A nanobody against a DUF2442 domain-containing protein from Bacillota

An aspartate in a loop, directly after a second aspartate, marks the binding site on this DUF2442 domain-containing protein from Bacillota. Beside the acidic pair lie strands bearing hydrophobic side chains and a lysine-bearing C-terminal tail. Nothing here comes from binding measurements; every structure and effect is predicted.

Target sequence: MKSPDIIRAKVLDDYLIHITFENGEERIFDIKPYLKYPVFKPLKDEKEFNSYKIVDGTIEWSCGADLSTDTFYIESKALKNNAIM

Starting nanobody sequence: QVQLVESGGGLVQAGGSLRLACIASGRGVENYIIAWFRQAPGKEREFVAAIIWILGRTYYGESVKGRFTISRDNAKNTVYLQMNRLKPEDTAVYFCAARSILKRLSYTPEQFEFWGQGTQVTVSS

Predicted structure:
Amino acid sequence: MKSPDIIRAKVLDDYLIHITFENGEERIFDIKPYLKYPVFKPLKDEKEFNSYKIVDGTIEWSCGADLSTDTFYIESKALKNNAIM
Amino acid sequence: QVQLVESGGGLVQAGGSLRLACIASGRGVENYIIAWFRQAPGKEREFVAAIIWILGRTYYGESVKGRFTISRDNAKNTVYLQMNRLKPEDTAVYFCAARSILKRLSYTPEQFEFWGQGTQVTVSS
Repeated sequence: MKSPDIIRAKVLDDYLIHITFENGEERIFDIKPYLKYPVFKPLKDEKEFNSYKIVDGTIEWSCGADLSTDTFYIESKALKNNAIM
Repeated sequence: QVQLVESGGGLVQAGGSLRLACIASGRGVENYIIAWFRQAPGKEREFVAAIIWILGRTYYGESVKGRFTISRDNAKNTVYLQMNRLKPEDTAVYFCAARSILKRLSYTPEQFEFWGQGTQVTVSS
């Protein structure tokens, strides 16, 4: 099974990320647990956390931090689509 | 879309405890941040505590940290505020409020879309 590609991501406050996947799912991902790892420590700086882009169906930060699409999908929590509108 | 009903207010002596409940109804309650605010006579609404429903992550105002605990029961669509070691300064109308998780995590009243009608808590000295 292959996770759907990420097509949009918006960083929220407190290290949360609102992710939209190509299959229409919207999920909330918590990156805070990853800040203990060296490659992710720069994200503690708000400017660095806001410096990201979607590359090859996943999120990559300017500092070089990234996670696989599978990680973003499996570890995120699903939102109910009709309740956000 | 989301309706909130508070209960559990009342009169209690200083040092006592109360548990407030906020029953949420409507579709997609898990997409919201649920918060408690309070308003004493002549004052603006003050942030008390919040919980991000789908994550269970909690936040507290400095004046209540260590004394109040916010929690949720997913089966009952209910958020609780356990208030311990109550002080006369905690006397206020307590409001349950909800806002979307997709906006900035701001705990000002203006950011909250849905509100309950409030429940009175009175702490006698």

Numbering is sequential along each chain. The binder's CDR1 initially meets target L79 and K80, its CDR2 spans target D14, L16, I28 and D30, and its CDR3 reaches target D13 and H18. Each step mutates the working design, the best so far, and is compared with it.

Step 1 introduces E30Y, N31R and L102R, and their predicted effect on binding is to weaken it greatly. Binder E30 and N31 originally lie against target K80, and L102 against target H18 and L79. The variant has no reliable pose, so its contacts are unknown, but arginine may suit neither a neighbouring lysine nor a hydrophobic patch.

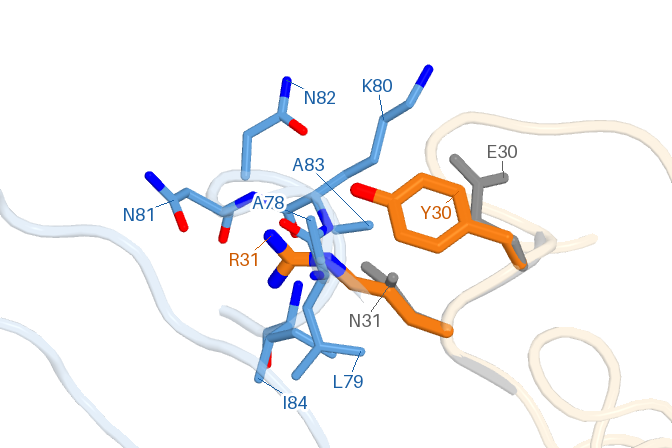
N31R and E30Y, laid onto the earlier pose near target L79 and K80, with old side chains gray, new ones orange and target residues blue. In every panel, a dashed line is a polar contact in that particular model; the description keeps to bonds found in a majority of the models.

With L55W and L105M applied in step 2, binding is presumably much reduced. The CDR2 leucine rests on target L16, while the CDR3 leucine touches target D13 and hydrogen-bonds to it through the backbone. No dependable complex emerges. Methionine could keep a backbone bond, making the bulky tryptophan the likelier obstacle.

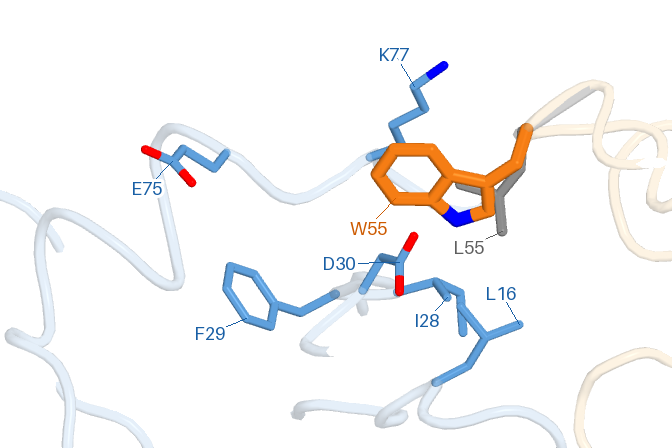
L55W near target L16, I28 and K77.

In step 3, I54W, Y59R and L105K produce far looser predicted binding. They replace an isoleucine against target I28 and K77, a tyrosine hydrogen-bonded to target D14, and the leucine at target D13. The placement becomes uncertain, although both new positive charges replace residues that face aspartates.

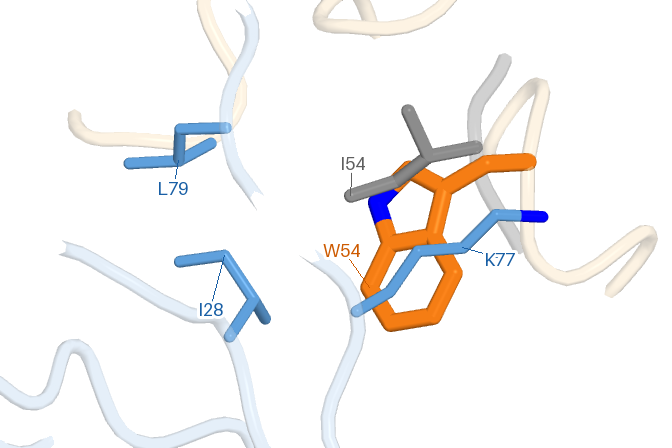
I54W near target I28, K77 and L79.

Step 4 combines L55F, I101V and E113A, which are predicted to weaken binding. Binder L55 and I101 cover target L16 and I28, respectively, whereas E113 has no lasting contact. The model cannot settle on a pose, possibly because a ring crowds position 55.

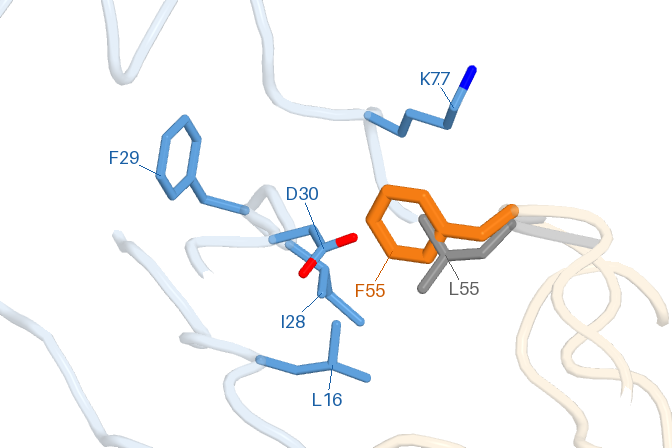
L55F near target L16, I28 and D30.

With I54R, L55F and I101V in step 5, computed binding falls sharply, again without a trustworthy pose. The pair shared with step 4 is joined by an arginine, which may fit poorly where isoleucine lay between hydrophobic target I28 and positive K77.

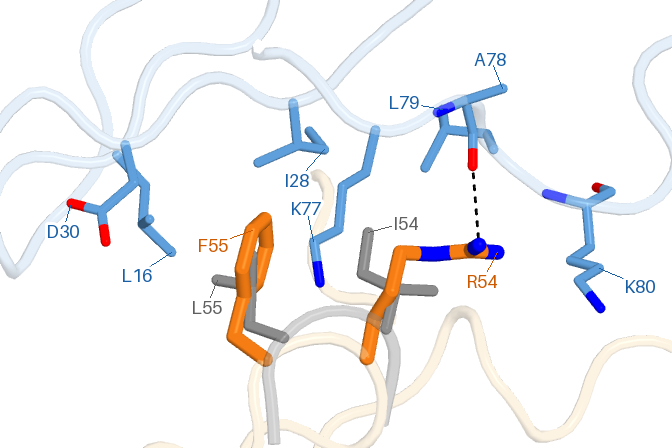
I54R and L55F near target L16, I28 and K77.

R27Y, Y32E and L102Y, in step 6, give much looser modelled binding. Binder R27 only grazes target N82 and binder Y32 has no stable partner, so L102 is the only firm contact altered. Tyrosine may be too large beside target H18, though no clear pose is available to confirm this.

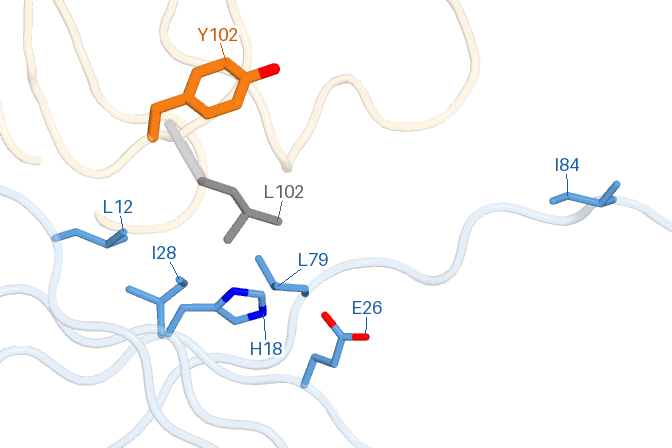
L102Y near target H18, I28 and L79.

Step 7 makes G28A and N31D in CDR1, and predicted binding stays about the same. The new alanine brushes target K80 and N81. Aspartate, close to asparagine in shape, keeps the contacts with target L79 and K80 and the hydrogen bond to the K80 backbone, adding one to the N81 backbone. Neither mutation is retained.

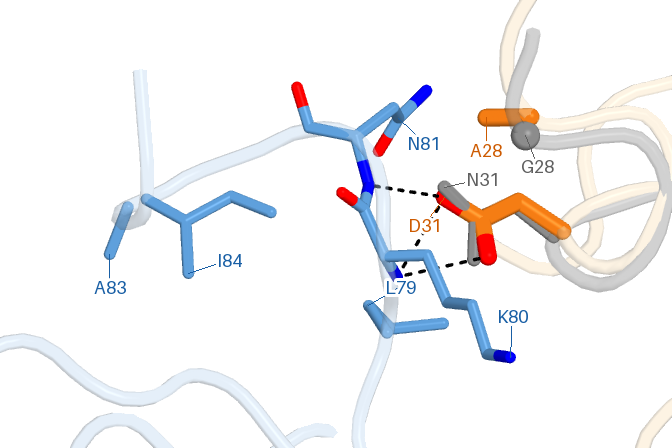
N31D and G28A near target L79, K80 and N81.

With N31W and R57S in step 8, binding is expected to be greatly reduced. Tryptophan replaces the small polar residue at the target K80 backbone, and serine cannot reproduce the arginine's salt bridges to target D14 and D30. Either could explain why no convincing complex forms.

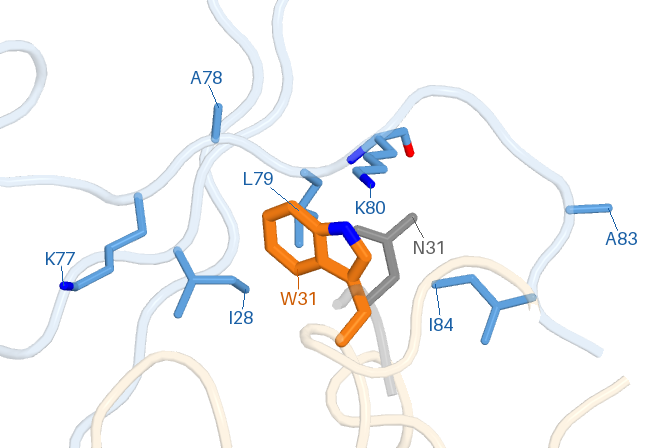
N31W near target L79 and K80.

In step 9, L55K, L102Y and R104E yield far looser predicted binding. The leucines on target L16 and H18 give way to a charge and a ring, and the salt bridge to target D13 becomes a potential repulsion. The pose is unresolved, and the causes cannot be separated.

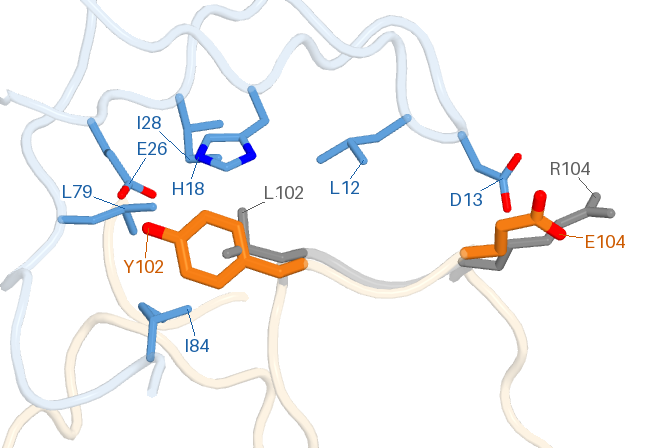
L102Y and R104E, laid onto the earlier pose near target D13, H18 and L79.

Step 10 brings L55V, Y59N and L105F, which leave computed binding roughly as it is. Valine touches target L16 more lightly than leucine, while binder I52 moves against that residue. Asparagine preserves the hydrogen bond to target D14 but loses the ring's packing. Phenylalanine keeps the backbone bond to target D13 and also covers D14. Gains and losses may cancel, and the working design stands.

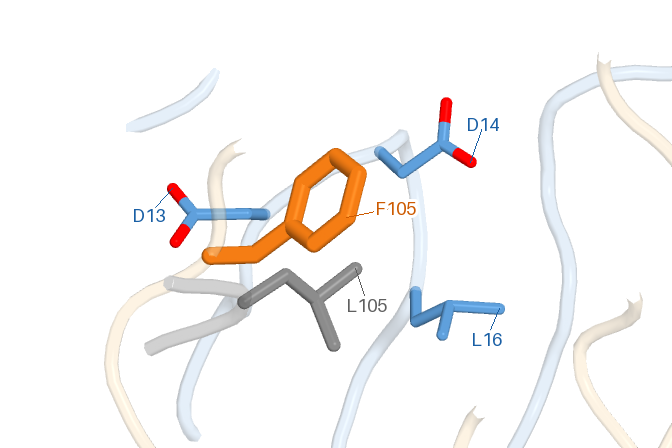
L105F near target D13, D14 and L16.

With N31E, R57N and R104Y in step 11, binding is presumably reduced. The side chain at target K80 lengthens, and the arginines paired with target D13, D14 and D30 disappear. No reliable pose remains, plausibly reflecting the lost charge pairing.

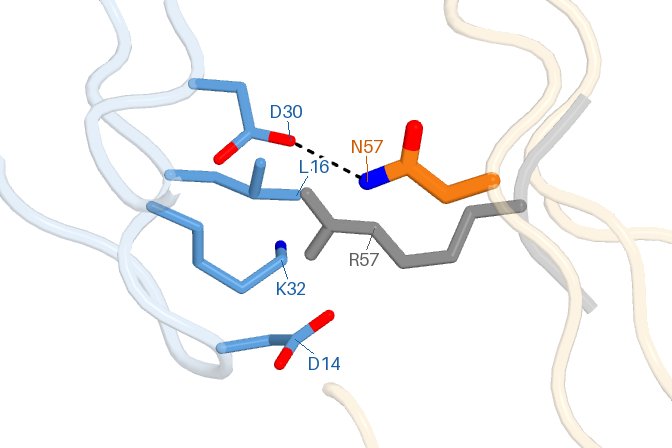
R57N near target D14, D30 and K32.

L102I and R104A, in step 12, produce about equivalent predicted binding and are not kept. Isoleucine holds target H18 but releases L79, and alanine only skims target D13. The R104 salt bridge therefore seems dispensable, which casts more suspicion on the other mutations of step 11.

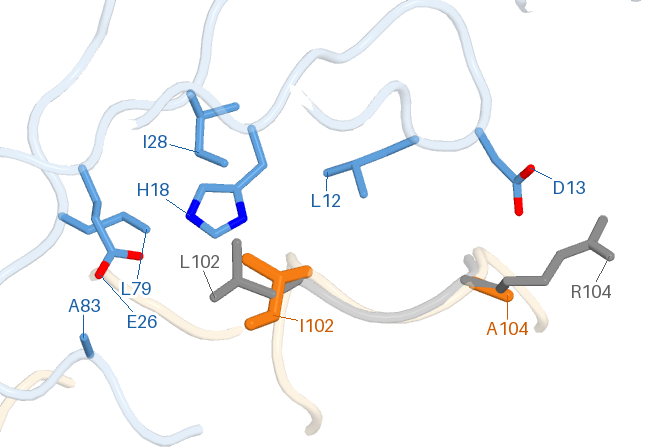
L102I and R104A near target D13, H18 and L79.

Step 13 applies L55V, G56D and I101V, and their predicted effect is to strengthen binding. V55 still sits on target L16, D56 has no persistent contact, and V101 loosens its hold on target I28. Binder R104 now also rests against target D13. These modest shifts do not readily explain the gain. All three mutations enter the working design.

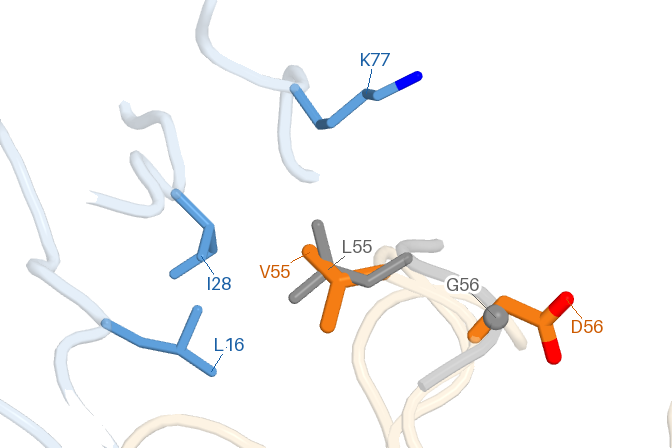
L55V and G56D near target L16, I28 and K77.

With R27L and R104P in step 14, modelled binding is enhanced, and both are carried forward. Position 27 gives up a contact with target M85, and proline trades the D13 salt bridge for a light touch. Binder E30 also loses a salt bridge to target K80, and L102 leaves target L79. Contacts cannot account for this result; proline may help by stiffening CDR3.

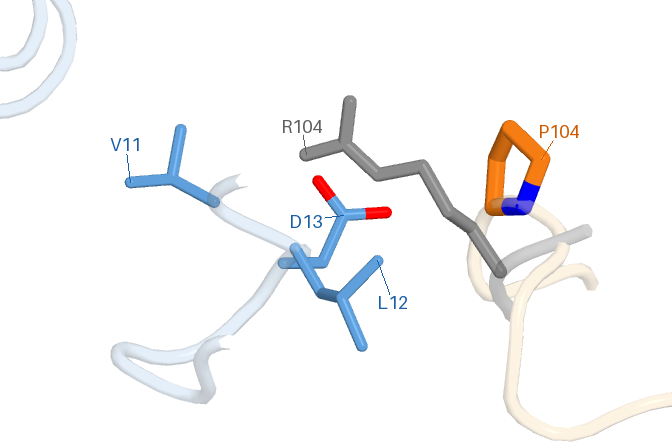
R104P near target V11, L12 and D13.

In step 15, G28A, E30L and E113D produce tighter predicted binding and join the working design. Binder A28 nestles against target K80, A83 and M85, L30 keeps the K80 contact, and D113, like its predecessor, has no regular partner. Backbone hydrogen bonds now link binder A28 to target A83 and binder G26 to target M85, and framework V2 meets target I84. This grip on the tail probably underlies the gain, although G28A did not create it in step 7.

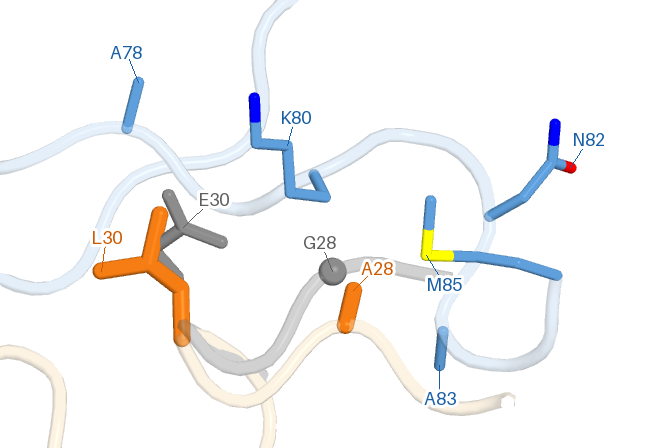
G28A and E30L near target K80, A83 and M85.

Step 16 makes the reversions L27R and L30E, which are predicted to weaken binding. Glutamate still lies on target K80, but position 27 shifts from grazing target A83, I84 and M85 to grazing N82 and A83. Both backbone bonds to the tail and the V2 contact vanish. One or both leucines evidently support that arrangement, and both stay.

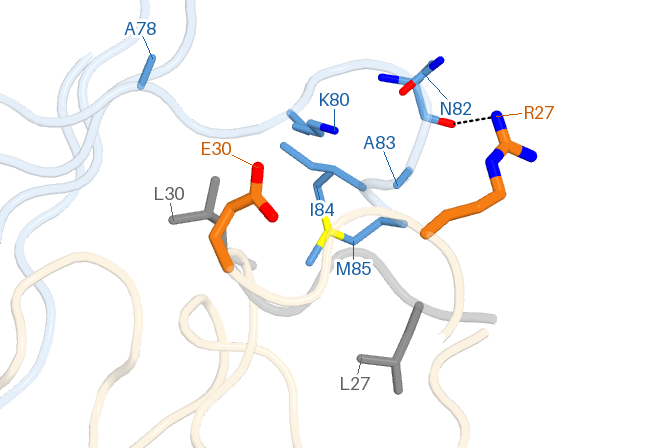
L30E and L27R near target K80, A83 and M85.

With L27N, I52R and Y59F in step 17, binding is presumably much reduced. R52 stays on target L16 and gains a salt bridge to target D13, but F59 lacks the hydroxyl that bonded to target D14. N27 only brushes target N82, and the same tail contacts are lost. The added charge pair apparently cannot compensate.

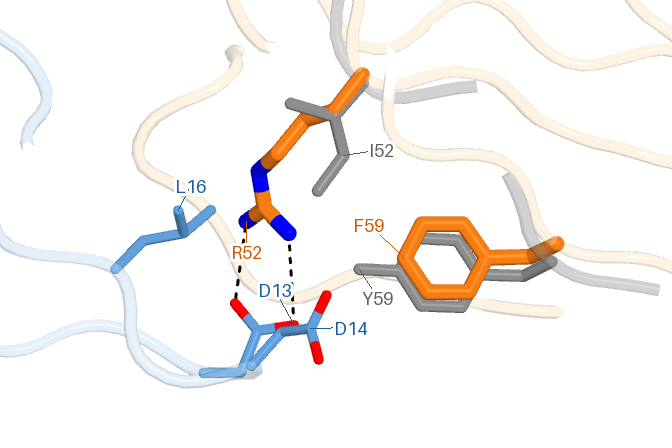
I52R and Y59F near target D13, D14 and L16.

V55F, P104V and L105T, in step 18, give far looser computed binding. V104 remains peripheral, and T105 adds a hydrogen bond to target D13. F55 spreads from target L16 onto I28, D30 and K77, while binder I52 loses target L16 and binder I54 loses target I28 and L79. The ring seems to displace its neighbours, consistent with the earlier aromatic variants here.

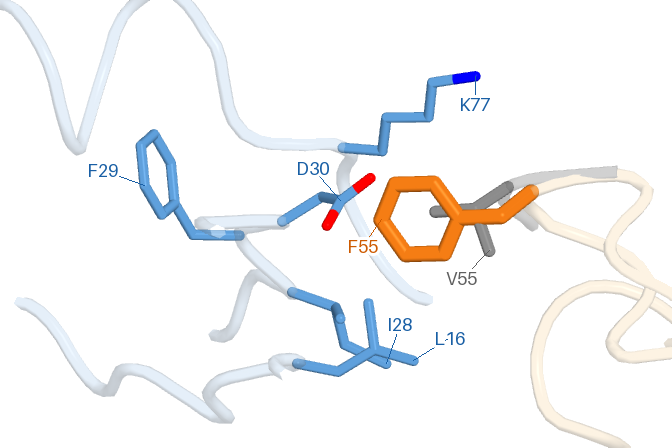
V55F near target L16, I28, D30 and K77.

Step 19 introduces I54Y and L102V, and predicted binding weakens greatly. Tyrosine may overfill the space among target I28, K77 and L79, and valine may fall short of target H18. Without a credible pose, both explanations remain inferences.

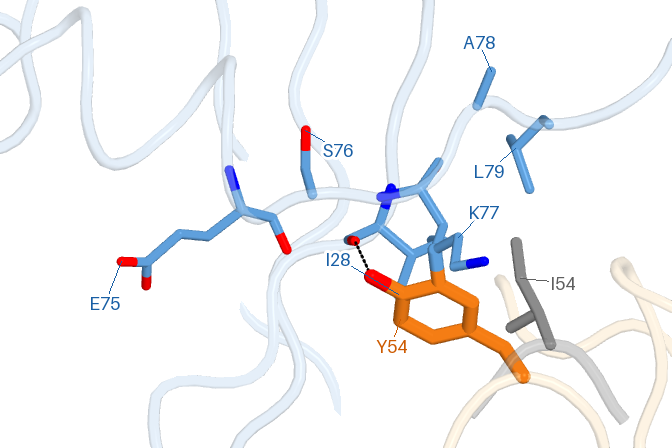
I54Y near target I28, K77 and L79.

The best design overall is that of step 15, carrying R27L, G28A, E30L, L55V, G56D, I101V, R104P and E113D. It has a confidently modelled interface and far better predicted binding than the start.

Final sequence: QVQLVESGGGLVQAGGSLRLACIASGLAVLNYIIAWFRQAPGKEREFVAAIIWIVDRTYYGESVKGRFTISRDNAKNTVYLQMNRLKPEDTAVYFCAARSVLKPLSYTPEQFDFWGQGTQVTVSS

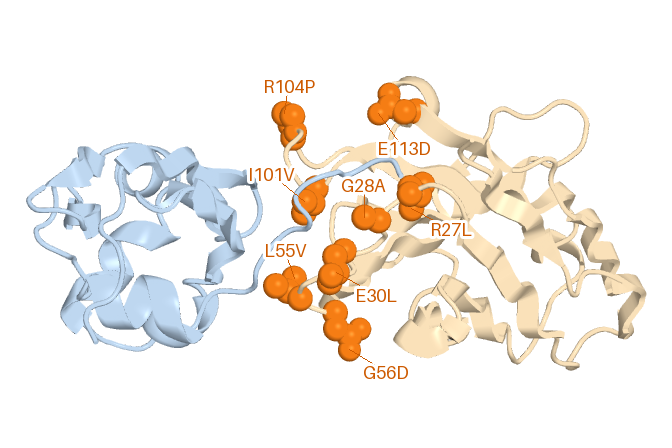
The final complex, with the target pale blue, the binder pale orange and side chains that differ from the start as orange spheres.

The predictions favor compact aliphatic side chains over the target's strands: binder I52 and V55 on target L16, binder I54 among target I28, K77 and L79, and binder L102, or isoleucine, on target H18. At the acidic patch, they favor binder R57 bridging target D14 and D30, a hydrogen-bonding side chain at binder 59, and the backbone bond from binder 105 to target D13. Binder 104 needs no positive charge. At the tail, they favor binder L27, A28 and L30 together, with CDR1 backbone bonds to target A83 and M85 and a short asparagine or aspartate at binder 31.

They disfavor aromatic or positively charged residues at binder 54, 55 and 102, larger residues at binder 31, and removal of R57. Because every variant carries several mutations, these preferences rest on recurring patterns rather than isolated effects.